# Side-chain preferences of a minibinder for ribosomal protein uS15

A proline in a loop between helices marks one end of this site on bacterial small ribosomal subunit protein uS15. Beyond it runs a helical surface where aliphatic side chains mingle with lysines and arginines.

Target sequence: MALNKEDKKDIFLTYSAKNVAQDTGSPESQIALFSNRITYLTEHLKQYPKDKASRLGLIKLVGKRKKQLTYLQNTAIERYRDIIVKLGIRK

Starting minibinder, 64 residues: DVDFYLRIYPRLVELAISLWPDERGEEVRREFEEIKRKRREPEAEELMRKLMVKVLNLIAQVPQ

Predicted structure:
């Protein structure tokens, strides 16, 4: 199920660097959005394992999230630690 | 049927292994190699289906 605008606003309000719905470009906002999409796609693929587009999209999203996490880890370690805790990511 | 999964799923299998460089990833690697060895046996498709669910769960739970 794809995210609508209201779902994205809630994600940005909760997870963005500024904790406001308008903060759509921060690394935290992007990481949270990717995490939500990753969870959706993994559940989808359990039901529809032959969906090639979803598999390719999942691999891409995991890479994008890792890239943003690495960027944040290298540039703002306190913000990195905060987002890891908020998302339940341990590394 | 198994051949389809063996062609398409290696990228997801390797992704799960890389995200979990511990016993969980090693188990996934061993199971995938066993399925490749048994690809012509009747149980291979069911083993692959079970492995695919495990791989997806690991990807969904990923720490950075």
């Amino acid at each position: 199920m794809a995210l609508n605008k209201e779902d994205k606003k809630d994600i940005f309000l909760t997870y963005s660097a500024k904790n406001v719905a308008q903060d759509t470009g921060s690394p935290e906002s992007q990481i949270a959005l990717f995490s939500n999409r990753i969870t959706y796609l993994t559940e989808h693929l359990k039901q529809y394992p032959k969906d090639k587009a979803s598999r390719l999209g999942l691999i891409k999203l995991v890479g994008k999230r890792k890239k943003q996490l690495t960027y944040l880890q290298n540039t703002a370690i306190e913000r990195y630690r905060d987002i890891i805790v908020k998302l339940g990511i341990r590394k | 049927d198994v051949d389809f999964y063996l062609r398409i799923y290696p990228r997801l299998v390797e992704l799960a292994i890389s995200l979990w460089p511990d016993e969980r990833g090693e188990e996934v690697r061993r199971e995938f190699e066993e399925i490749k060895r048994k690809r012509r046996e009747p149980e291979a498709e069911e083993l692959m289906r079970k492995l695919m669910v495990k791989v997806l769960n690991l990807i969904a739970q990923v720490p950075q």

What each mutation does is judged from how a computer model rates the predicted interface, so structures and outcomes alike are computed, not measured. Mutations are always in the binder, and each variant is built on and compared with the current lead, initially the starting design.

1. With Y9W and I59L, computed binding goes up. In binder helix 3, the new leucine keeps the isoleucine's contact with target L58, reaches target V62 and adds a backbone hydrogen bond to target R65. In helix 1, the tryptophan only grazes target P49 and R55, losing the tyrosine's hydrogen bond to the P49 backbone. Binder L19, A60 and V62 also gain contacts, so better seating along the target helix may explain the rise, although neither mutation is isolated. Both carry forward.

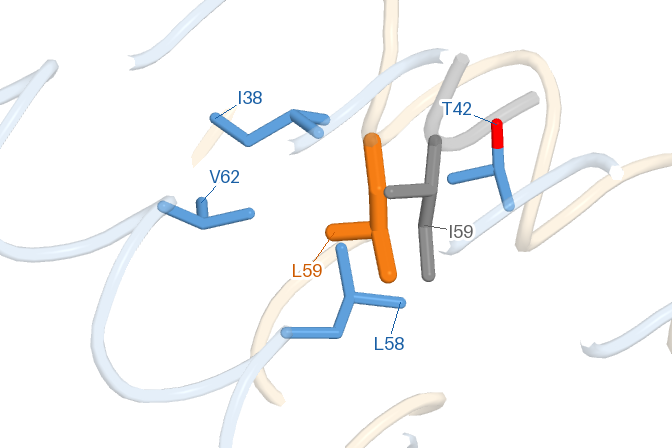
I59L beside target I38, T42, L58 and V62, with the old side chain gray, the new one orange and target residues blue. These views use one predicted model apiece and draw its polar contacts as dashes; the description keeps to bonds found in a majority of the models.

2. L19F with L56Y sends computed binding far down. In helix 1, the phenylalanine meets target V62 and K66 as the leucine did. In helix 3, the tyrosine retains target T42, L45 and K46 and extends to L58, while binder L12 and L59 lose their hold on that residue. The larger ring may crowd out its neighbours.

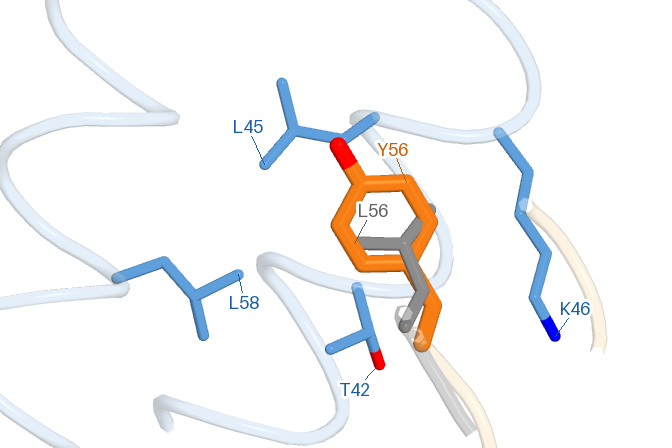
L56Y among target T42, L45, K46 and L58.

3. L56N alone takes computed binding down sharply. The leucine rests against target T42, L45 and K46, whereas the asparagine variant cannot be placed reliably on the target. This patch probably needs a nonpolar partner, since burying an amide without hydrogen bonds is costly.

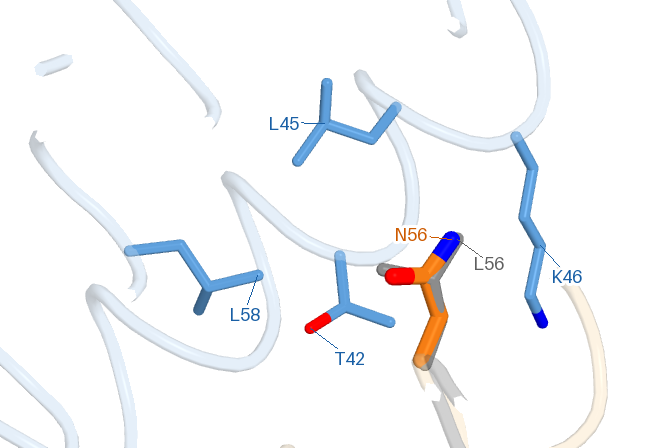
L56N with target T42, L45, K46 and L58.

4. V53I and A60N leave computed binding about level. In helix 3, the isoleucine firms up a marginal contact with target K46. The asparagine keeps the alanine's backbone hydrogen bond to target R65, lies against target I38, T39 and T42, and hydrogen-bonds to T39. The cost of stripping water from polar groups may cancel these gains. Neither mutation is kept.

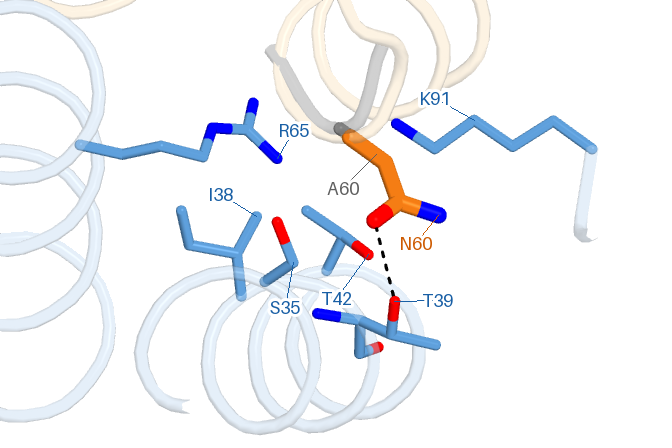
A60N near target S35, I38, T39, T42, R65 and K91.

5. When L12I accompanies L56Q, computed binding goes down steeply. In the current lead, L12 on helix 1 touches target R55, L58 and I59, and binder L56 covers the patch around target L45. The variant has no dependable bound arrangement. Another amide at position 56 could account for this, leaving the effect of L12I unknown.

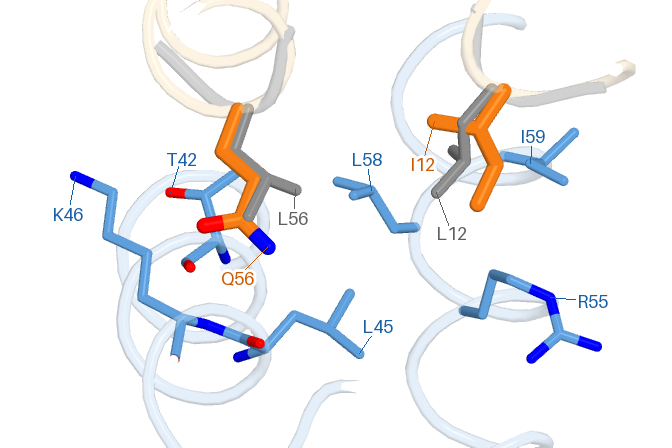
L56Q and L12I, overlaid on the earlier design's pose, with target T42, L45, K46, R55, L58 and I59.

6. Pairing R11V with L56Y brings computed binding down. The valine in helix 1 preserves the arginine's contact with target I59. The tyrosine again reaches target L58 while binder L12 and L59 lose it. Seeing this alongside a different mutation strengthens the inference that tyrosine is too bulky here.

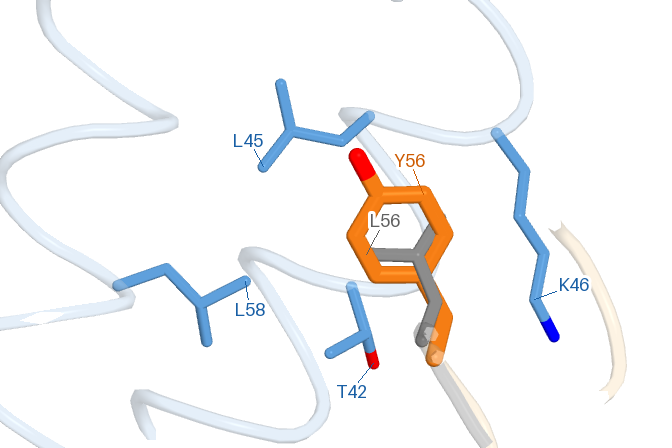
L56Y next to target T42, L45, K46 and L58.

7. With I8E, computed binding goes up. The isoleucine in helix 1 simply leans on target R55, while the glutamate forms a salt bridge and a backbone hydrogen bond with it. Binder W9 also settles against target P49 and R55 and hydrogen-bonds to the P49 backbone. Pairing the charges appears to organize this end of the interface, and E8 joins the current lead.

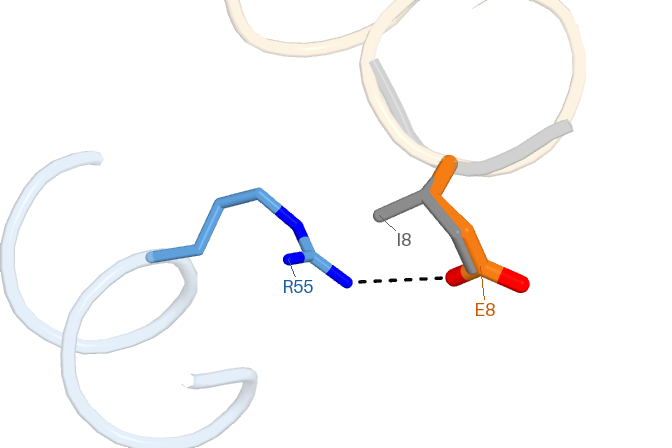
I8E beside target R55.

8. R11P and M52R together move computed binding up. The proline in helix 1 only brushes target I59, which the old arginine contacted more fully. In helix 3, the new arginine lies against target P49, as the methionine did. Binder Y5 gains target K50, while binder F4 loses target P49. These small exchanges do not explain the rise. Both mutations are kept.

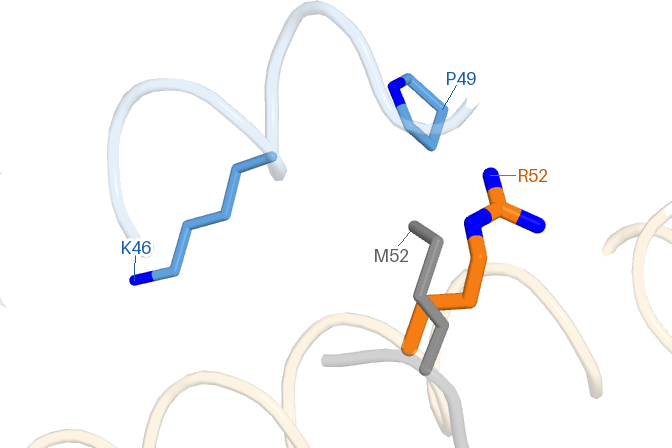
M52R with target K46 and P49.

9. For L12A with A60L, computed binding goes down. The alanine at position 12 keeps target I59 but no longer reaches R55 or L58. The leucine at 60 trades target T42 for I38 and T39, and binder Y5 leaves the target loop. Lost nonpolar packing in the middle of the site is a plausible cause, though either mutation could contribute.

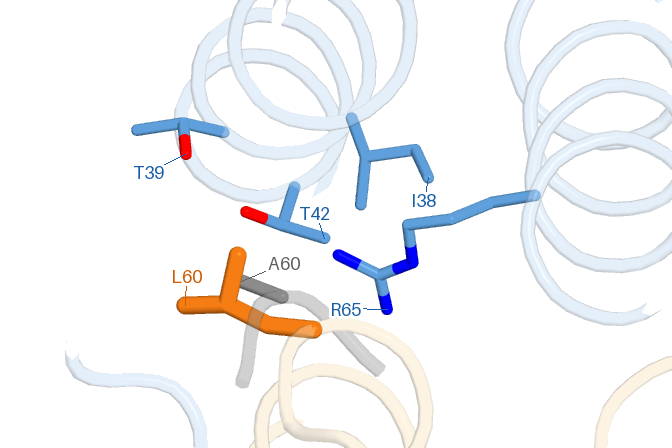
A60L among target I38, T39, T42 and R65.

10. Q61V on its own brings computed binding down. In the loop after helix 3, the glutamine's backbone hydrogen bond to target R65 gives way to valine contacts with target I89 and K91, and binder V62 loses target L87. The branched side chain may redirect the binder's tail.

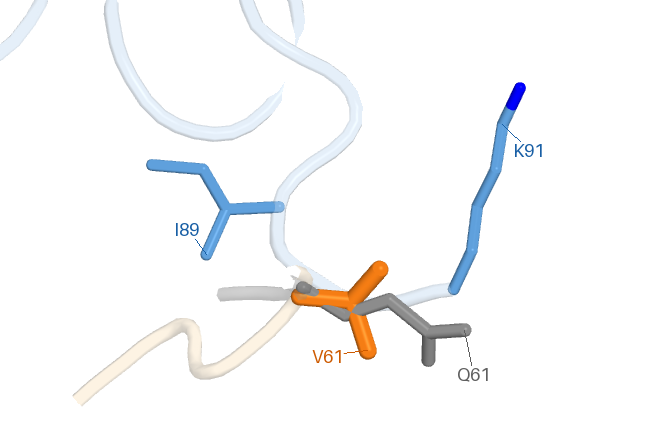
Q61V near target I89 and K91.

11. Combining E8D and R52W drives computed binding far down. The shorter aspartate still forms a salt bridge with target R55. The tryptophan gives up the arginine's contact with target P49 and finds no lasting replacement, and binder Y5 loses target K50. A poorer fit around the target loop seems likely, but the two effects cannot be separated.

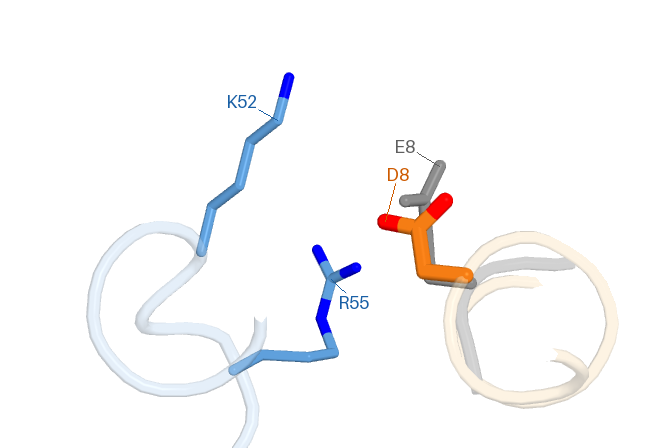
E8D with target K52 and R55.

12. With E41S and Q61E, computed binding goes down. Position 41, in a binder loop, has no stable target partner before or after. The glutamate at 61 keeps the backbone hydrogen bond to target R65 and adds a salt bridge to target K91, while binder Y5 loses target P49 and K50. That distant loss may matter, though its cause is unclear.

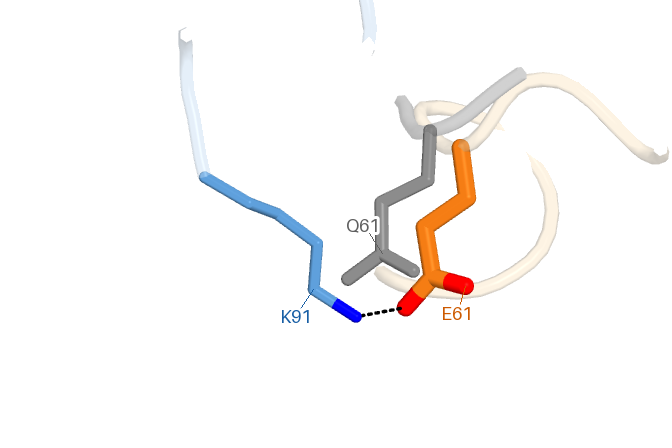
Q61E beside target K91.

13. L19W plus L59V takes computed binding down by a wide margin. The tryptophan stays on target K66 and reaches L69, and the valine retains target L58 and the backbone hydrogen bond to R65. Both, however, let go of target V62, which the leucines covered. Reduced burial of that hydrophobic residue could explain the fall.

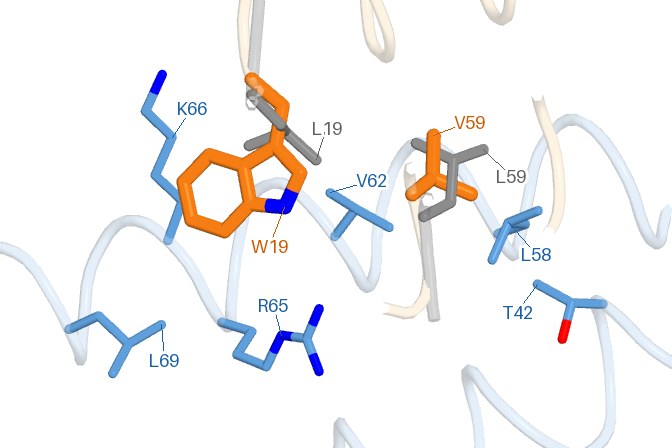
L59V and L19W with target T42, L58, V62, R65, K66 and L69.

14. Under F4D and L56E, computed binding goes down heavily. No trustworthy bound structure emerges, so new contacts cannot be read. The mutations remove a helix 1 ring that lies against target K50 and put a charge where leucine met target T42, L45 and K46. The result fits the earlier polar replacements at position 56, although F4D may add to it.

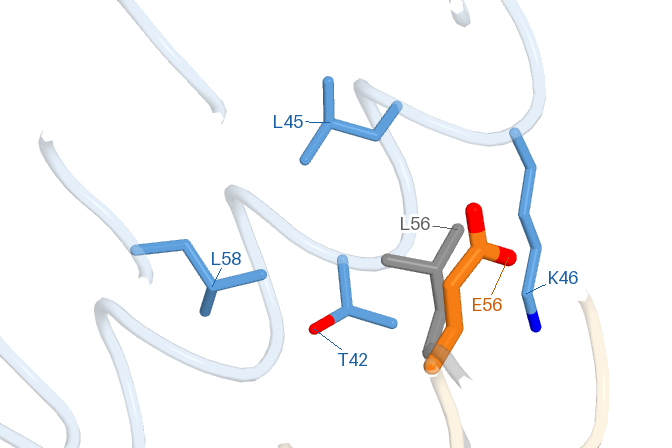
L56E among target T42, L45, K46 and L58.

15. W9F with G25R sends computed binding sharply down. Phenylalanine lacks the ring NH that lets tryptophan hydrogen-bond to the target P49 backbone, and contact with target P49 and R55 disappears too. Binder Y5, L59 and A60 also lose contacts. Position 25 in helix 2 holds no target contact either way, so suspicion falls on W9F, but replacing the glycine could disturb the fold.

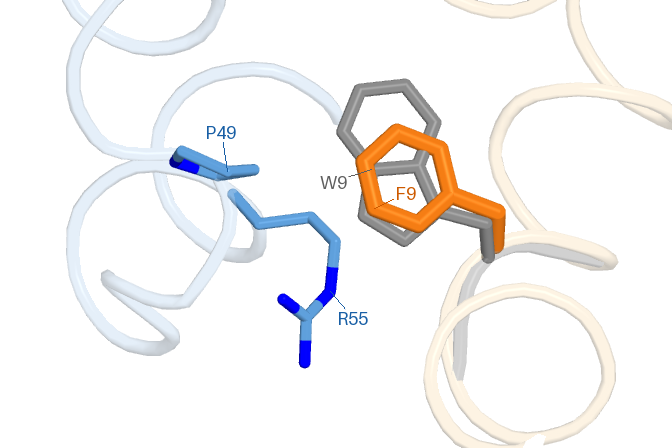
W9F beside target P49 and R55.

16. With L15V and N57D, computed binding goes down. In helix 1, the shorter valine only skims target I59 and V62, where the leucine sat closely. In helix 3, the aspartate turns a hydrogen bond with target K46 into a salt bridge but lies near the negative target E43. Looser packing, repulsion or both may outweigh the new bridge.

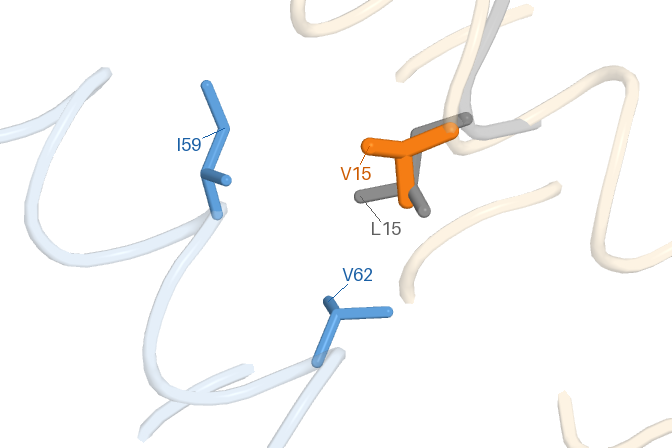
L15V with target I59 and V62.

The best design is variant 8, which carries I8E, Y9W, R11P, M52R and I59L. Its computed binding is far above that of the start, and its interface is predicted with confidence.

Final sequence: DVDFYLREWPPLVELAISLWPDERGEEVRREFEEIKRKRREPEAEELMRKLRVKVLNLLAQVPQ

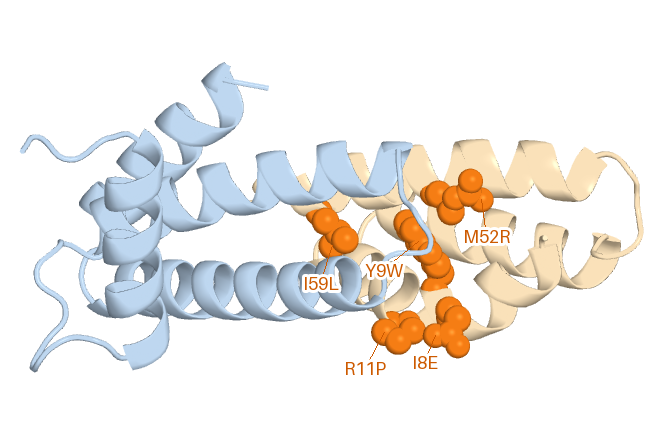
The final complex, with the target pale blue, the binder pale orange and side chains that differ from the start as orange spheres.

The predictions favor a central surface of leucines on binder helices 1 and 3. The clearest case is L56, against target T42, L45 and K46. Binder L12, L15, L19 and L59 together cover target L58, I59 and V62, though the evidence for them comes from paired mutations. Near the target loop, the models prefer glutamate at binder position 8 for target R55, and appear to favor an aromatic hydrogen-bond donor at 9 for the target P49 backbone, with binder F4, Y5 and R52 lining the loop. The favored design also keeps binder N57 on target K46 and backbone hydrogen bonds from positions 59 to 61 to target R65. Binder P11 and R52 are supported only as a pair.

The predictions argue against polar, charged or bulky aromatic residues at binder position 56, against valine at 61 and, less directly, against shortening the central leucines. Extra contacts or salt bridges at the rim are not, in themselves, enough to raise computed binding.